Researcher: Which surface of the target does this binder cover? The target is a fungal acylphosphatase, from Leotiomyceta, and the design is a helical minibinder of 91 residues.

Target sequence: MSAKRIQYKVEGRVQGVNFRSFTQKTARSLGVTGFVTNASDGSVQGEAQATDDKLNDFVHHLHKGPPASSVSKVDHSDIATKPDESGFSVRY

Starting design: SLVEALEKLLAFLENFTGSASEAELRYHHSVLNEALRLASELGNEELEEDIVEVLDDVDDFVMRAMYSFSRAEVEENKARLRELIEEVKAQ

Modelled complex:
């Protein structure tokens, strides 16, 4: 029932394929808050907060990615929740 | 304003030759972040999502261009930003 927060990392051909826009749209449709960014190592990374069921759905979509992507790995781990977070943002 | 932020991105692309210093990239990203913040304040989720999609593509282009530069792609991205600016102005 309570909110859970994860940090996540997506590896593969995931930059240059509109992954960040895809992630934001997905998160908003699922009611997930957090952010997404491109990391210097070529991965897509961020944090996500929602109920466990919603986070499982969110991670499932990260494994699929947008049409032009090729996701090879999605890692995530639990981190401390943030109170009063709203929205899901793209960060540069 | 959001229009001003988008115009700064156009100017960045106008002068972009396929490479950028660390400072230039930091400036580019600061303008992108400002534009995203202003877009979130519009109260129009559909327009905001369109803005995010275009800005994400622009950043993807800039970062990719340092490996494979194309002036045709510069012009494509500029045209998309000009269209977006007109849409925002019509709000």
């Amino acid at each position: 029932m309570s909110a859970k927060r994860i940090q996540y990392k997506v590896e593969g051909r995931v930059q240059g394929v509109n992954f960040r826009s895809f992630t934001q749209k997905t998160a908003r449709s699922l009611g997930v808050t957090g952010f997404v960014t491109n990391a210097s190592d070529g991965s897509v990374q961020g944090e996500a907060q929602a109920t466990d069921d919603k986070l499982n759905d969110f991670v499932h979509h990260l494994h699929k990615g947008p049409p032009a992507s090729s996701v090879s790995k999605v890692d995530h781990s639990d981190i401390a929740t943030k109170p009063d977070e709203s929205g899901f943002s793209v960060r540069y | 304003s959001l229009v001003e932020a988008l115009e700064k991105l156009l100017a960045f692309l106008e002068n972009f030759t396929g490479s950028a210093s660390e400072a230039e990239l930091r400036y580019h990203h600061s303008v992108l972040n400002e534009a995203l913040r202003l877009a979130s304040e519009l109260g129009n989720e559909e327009l905001e999502e369109d803005i995010v999609e275009v800005l994400d593509d622009v950043d993807d282009f800039v970062m990719r261009a340092m490996y494979s530069f194309s002036r045709a792609e510069v012009e494509e991205n500029k045209a998309r930003l000009r269209e977006l600016i007109e849409e925002v102005k019509a709000q």

Modeller: It covers a positively charged helix bearing the target's Arg20, Lys25 and Arg28, the preceding loop from Gly16 to Asn18, and Val90 and Tyr92 at the end of the chain. The binder's third helix lies along the charged helix and loop, while its second meets the chain end. All structures and outcomes here are computed rather than measured, with each verdict resting on how a predicted interface scores.

Researcher: What happens with Glu53 to Lys and Asp56 to Asn, both in the binder's third helix?

Modeller: That mutant ranks far lower than the starting design, which remains our reference, the best design so far. Glu53 forms a salt bridge with the target's Lys25, and Asp56 pairs with the target's Arg20 while hydrogen bonding to its Asn18 and Ser21 backbone. The mutant cannot be placed reliably. Reversing one negative charge and removing another probably suits this basic surface poorly, though the effects cannot be separated.

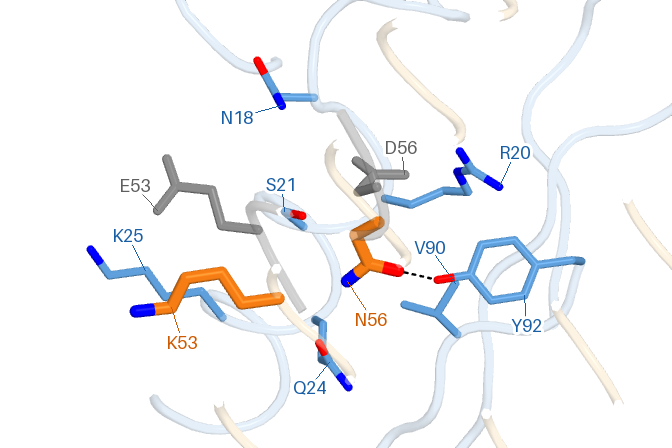
Binder substitutions Asp56 to Asn and Glu53 to Lys, old side chains gray and new ones orange, with target residues including Asn18, Arg20 and Lys25 in blue. Dashes in these pictures mark polar contacts in a single prediction; a bond that most other predictions lack is treated as absent in the text.

Researcher: How about Asn33 to Leu in the second helix, with Glu45 to Gly in the third?

Modeller: Predicted affinity falls sharply. In the reference, Asn33 rests against the target's Tyr92 and hydrogen bonds to its backbone, whereas Glu45 only grazes the target's Arg28. No dependable binding arrangement emerges for the mutant. Leucine's side chain cannot make that hydrogen bond, and glycine tends to loosen helices, so either could contribute.

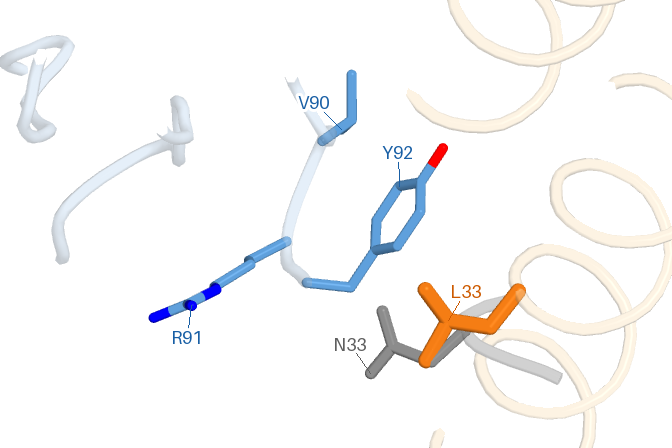
Binder Asn33 to Leu, with target Val90, Arg91 and Tyr92.

Researcher: And Asn33 to Trp with Glu45 to Tyr?

Modeller: This one is inferior by the score. Its placement is too uncertain to describe new contacts. Aromatic rings offer more packing surface, but tryptophan may be unable to reproduce the small amide's bond to the backbone of the target's Tyr92. The tyrosine also removes a negative charge near the target's Arg28.

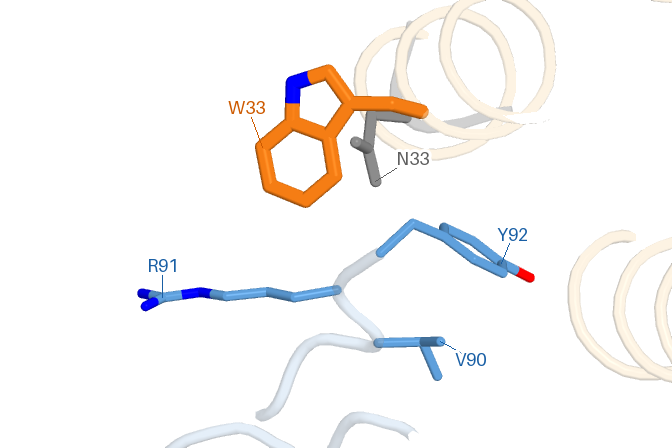
Binder Asn33 to Trp, beside target Val90, Arg91 and Tyr92.

Researcher: What about Asn33 to Gly, with Glu48 to Arg in the third helix?

Modeller: The predicted effect is strongly negative, and again the docking is unresolved. Glycine leaves no side chain to meet the target's Tyr92. Glu48 forms a salt bridge with the target's Arg28, so arginine there would plausibly turn attraction into repulsion.

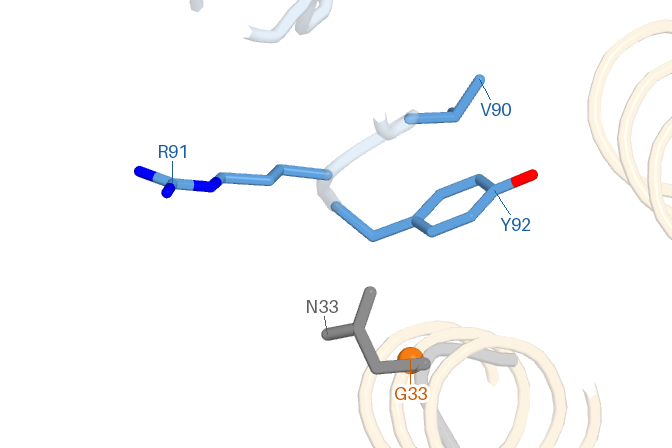
Binder Asn33 to Gly, near target Val90, Arg91 and Tyr92.

Researcher: What do His29 to Lys and Leu36 to Ala do in the second helix?

Modeller: This mutant is expected to be a much stronger binder, and it becomes the reference. Lys29 lies against the target's Tyr92 as histidine does, while Ala36 gives up most of leucine's contact with the target's Val90 and Tyr92. New packing appears elsewhere: the binder's Glu49, Val52 and Leu55 meet the target's Lys25, Val90 and Tyr92, respectively, although the binder's Asp56 and Asp59 lose some contacts. A smaller residue at 36 may let the helices settle differently around the target's tail, but neither substitution can take sole credit.

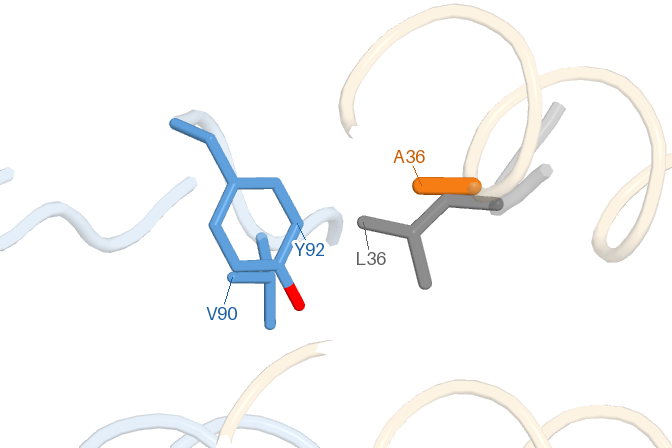
Binder Leu36 to Ala, with target Val90 and Tyr92.

Researcher: From there, what follows from Asn33 to Met, Glu48 to Ser and Asp57 to Ser?

Modeller: The mutant ranks far lower. In the reference, those side chains bond to the target's Tyr92 backbone, Arg28 and Asn18, respectively. The mutant has no trustworthy bound structure, perhaps because polar attachments are disturbed across the whole site at once.

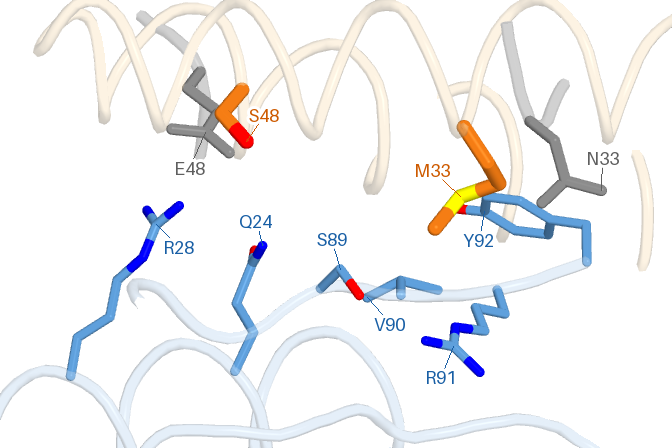
Binder Asn33 to Met and Glu48 to Ser, laid onto the earlier design's pose, with target residues including Arg28 and Tyr92.

Researcher: Consider Ala36 to Gln, with Asp59 to Ser and Asp60 to Glu in the third helix.

Modeller: Predicted affinity falls. Gln36 reaches the target's Ser89 and Tyr92. Ser59 trades a salt bridge with the target's Arg20 for a hydrogen bond, while Glu60 keeps its bridge to that arginine and adds a bond to the target's Gly16 backbone. The binder's Asp56 also loses packing and a hydrogen bond with the target's Tyr92. The lost charge, or renewed bulk at 36, may outweigh the added contacts.

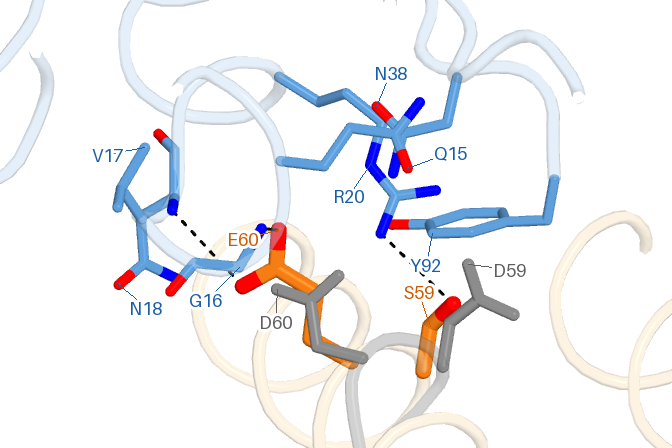
Binder Asp60 to Glu and Asp59 to Ser, with target residues including Gly16, Arg20 and Tyr92.

Researcher: What does Leu32 to Met do alone, in the second helix?

Modeller: It ranks about level, so the reference keeps leucine. Both side chains lean on the target's Tyr92, suggesting that either similarly sized hydrophobic residue can do this job.

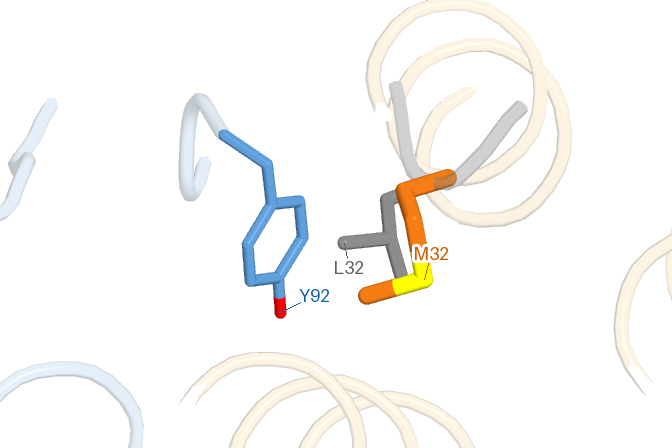
Binder Leu32 to Met, beside target Tyr92.

Researcher: And Val52 to Gln with Asp60 to His, along the third helix?

Modeller: The predicted effect is neutral, and neither is carried forward. Gln52 keeps contact with the target's Val90, leaves its Gln24 and hydrogen bonds to its Tyr92. His60 sits against the target's Gln15 and Gly16 but gives up the salt bridge to its Arg20. The binder's Glu49 and Glu53 lose salt bridges too. The new contacts may compensate for these losses.

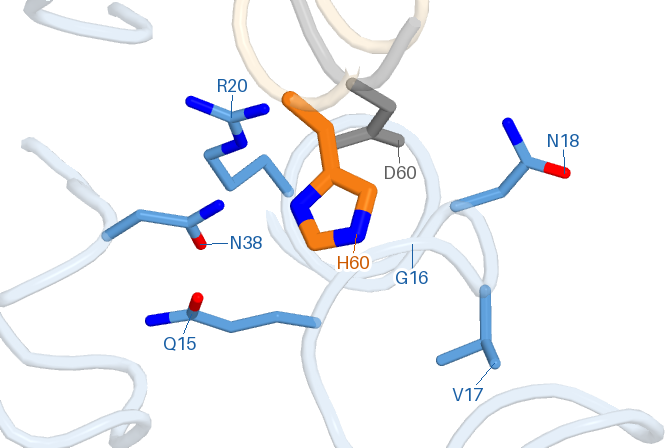
Binder Asp60 to His, with target residues including Gln15, Gly16 and Arg20.

Researcher: How do Glu49 to Asp and Asp56 to Tyr fare in that helix?

Modeller: The mutant is expected to be a much weaker binder. In the reference, Glu49 touches the target's Lys25 and pairs with its Arg28, while Asp56 nestles among the target's Arg20, Ser21 and Tyr92. The new contacts cannot be read with confidence. Tyrosine is probably too bulky for that polar niche, and the shorter acid at 49 may not reach its partner.

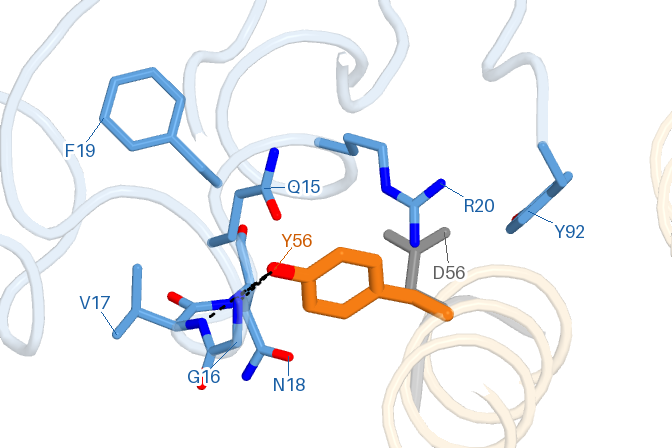
Binder Asp56 to Tyr, with target residues including Asn18, Arg20 and Tyr92.

Researcher: What about Arg71 to Glu, in the fourth helix?

Modeller: Predicted affinity rises, and Glu71 joins the reference. Neither residue makes a persistent contact with the target, so contacts do not explain the gain. A more negative binder might suit this basic surface, but that is conjecture.

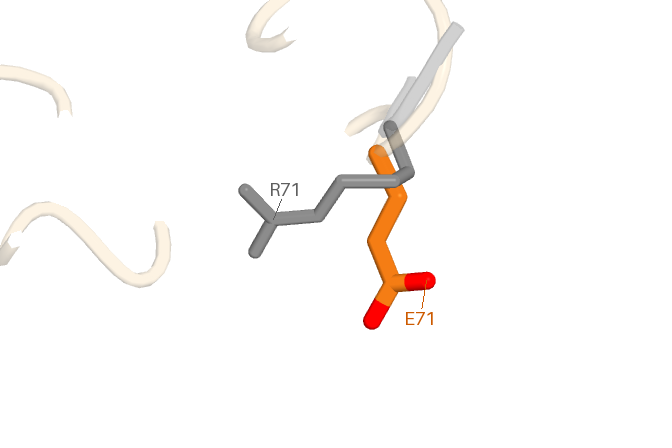
Binder Arg71 to Glu, with no target residue close enough to be drawn.

Researcher: And Asp56 to Glu on its own?

Modeller: Predicted affinity is essentially unchanged, and aspartate stays. Glutamate gives up the contacts with the target's Tyr92, but forms a salt bridge with its Arg20 and hydrogen bonds to the backbone of its Phe19, Arg20 and Ser21. These begin the target's helix, where exposed backbone NH groups generally welcome a carboxylate, which may be why either acid serves.

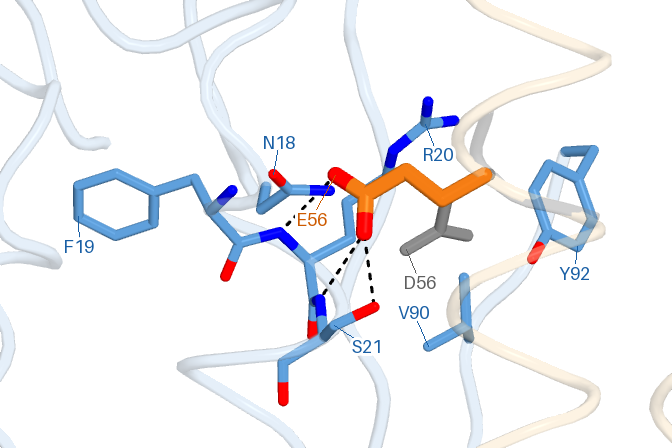
Binder Asp56 to Glu, with target residues including Phe19, Arg20 and Ser21.

Researcher: What comes of Asp57 to Gln and Met66 to Pro in the third helix, plus Val74 to Phe in the fourth?

Modeller: This mutant is superior by the score, so all three enter the reference. Gln57 only brushes the target's Asn18, where aspartate makes a hydrogen bond. Positions 66 and 74 have no lasting target contact before or after. The binder's Asp56 gains packing against the target's Ser21 and loses some contact with its Tyr92, while the binder's Lys29 comes near the like-charged Arg20 of the target. These shifts do not clearly explain the gain, and no single substitution is isolated.

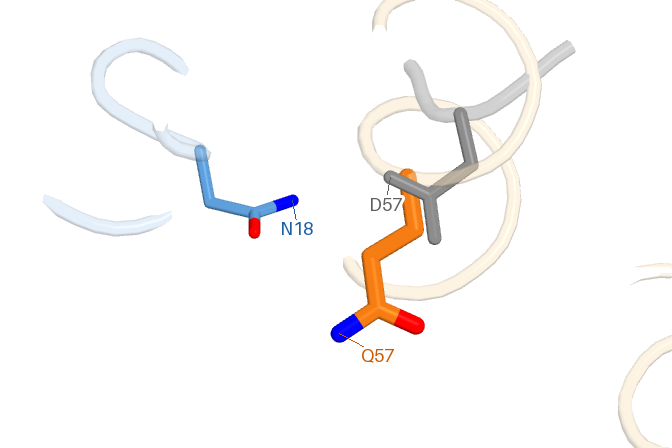
Binder Asp57 to Gln, beside target Asn18.

Researcher: How does Leu32 to Phe with Asp56 to Ala compare?

Modeller: It ranks far below the reference. Phe32 keeps contact with the target's Tyr92 and extends to its Val90. Ala56, however, scarcely reaches the target's Arg20, and aspartate's salt bridge and its bond to the target's Ser21 backbone disappear. Losing the carboxylate seems the likelier cause, although the larger ring may contribute, since the binder's Leu55 also comes away from the target's Tyr92.

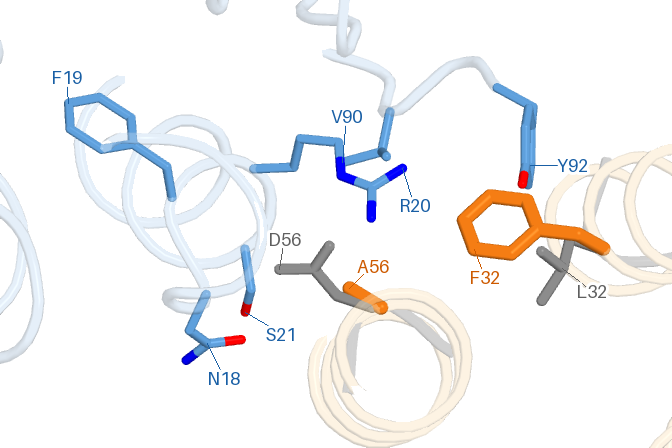
Binder Asp56 to Ala and Leu32 to Phe, with target residues including Arg20, Ser21, Val90 and Tyr92.

Researcher: What about Lys29 to Leu with Asp56 to Gln?

Modeller: The predicted effect is negative, and large. Leu29 still meets the target's Tyr92, but the binder's Leu32 loses its packing there, and the binder's Asn33 shifts its hydrogen bond to the target's Val90 backbone. Gln56 hydrogen bonds to the target's Asn18 and the backbone of its Arg20 and Ser21, yet has no salt bridge. Hydrogen bonds may be no replacement for charge here, though the change at 29 clouds that inference.

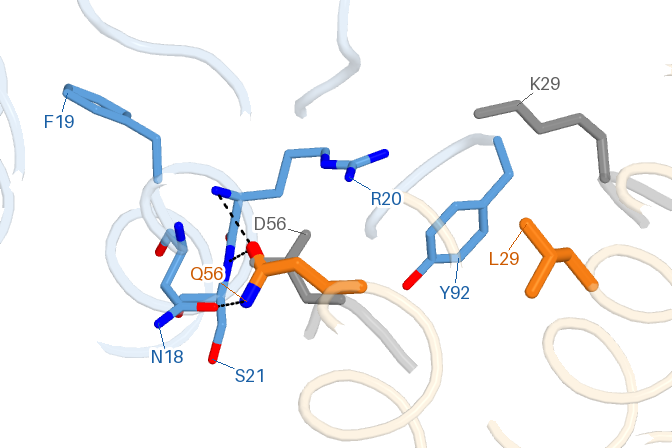
Binder Asp56 to Gln and Lys29 to Leu, with target residues including Asn18, Arg20, Ser21 and Tyr92.

Researcher: And Leu32 to Phe with Glu49 to Tyr and Glu53 to Gln?

Modeller: Predicted affinity falls steeply. Phe32 stays against the target's Tyr92. Tyr49 lies on the target's Ser21 and Lys25 without glutamate's bridge to its Arg28, and Gln53 loses the bridge to that lysine, merely skimming the serine. Neutralizing both acids is a plausible cause, but phenylalanine, present in the previous mutant too, cannot be cleared.

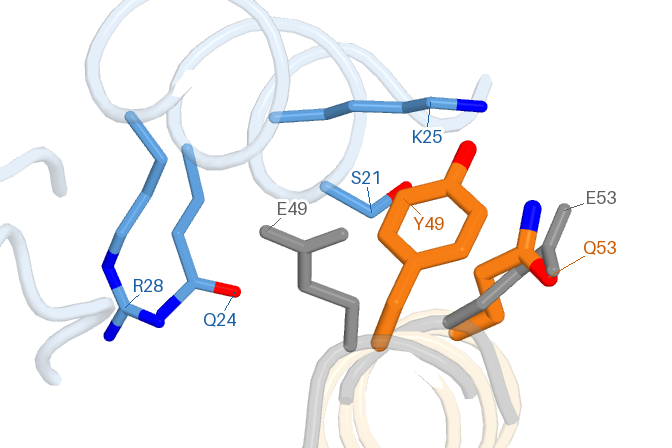
Binder Glu49 to Tyr and Glu53 to Gln, with target Ser21, Gln24, Lys25 and Arg28.

Researcher: Which design ranks highest overall?

Modeller: The one carrying His29 to Lys, Leu36 to Ala, Asp57 to Gln, Met66 to Pro, Arg71 to Glu and Val74 to Phe. It ranks far higher than the start, and its interface is predicted with confidence.

Final design: SLVEALEKLLAFLENFTGSASEAELRYHKSVLNEAARLASELGNEELEEDIVEVLDQVDDFVMRAPYSFSEAEFEENKARLRELIEEVKAQ

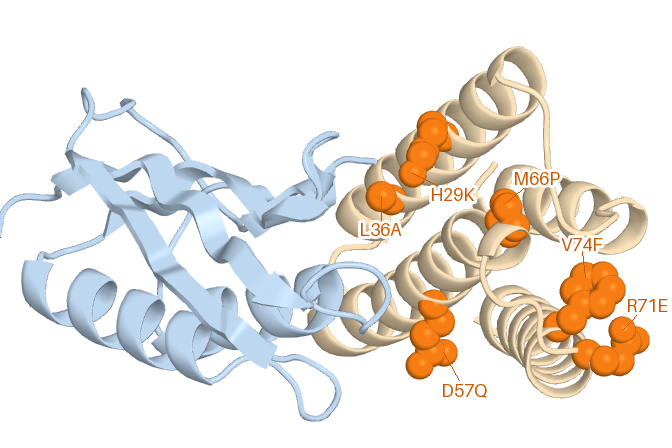
The whole final complex, with the target pale blue, the binder pale orange and side chains that differ from the start as orange spheres.

Researcher: What does this target want from a binder?

Modeller: The predictions favor an acidic third helix. The binder's Glu45, Glu48 and Glu49 pair with the target's Arg28, its Glu53 with the target's Lys25, and its Asp56, Asp59 and Asp60 with the target's Arg20. Position 56 appears to need a carboxylate, from aspartate or glutamate, while 60 tolerates histidine, at least alongside glutamine at 52.

Around the target's Val90 and Tyr92, they favor moderate hydrophobic side chains on the binder, namely Val52, Leu55 and leucine or methionine at 32, together with Asn33 for its bond to the target's backbone and the combination of Lys29 with a small Ala36. They argue against stripping the acids that face the target's Lys25 and Arg28, neutralizing position 56 or replacing the binder's Asn33, with the caution that each of those warnings comes from mutants carrying several substitutions.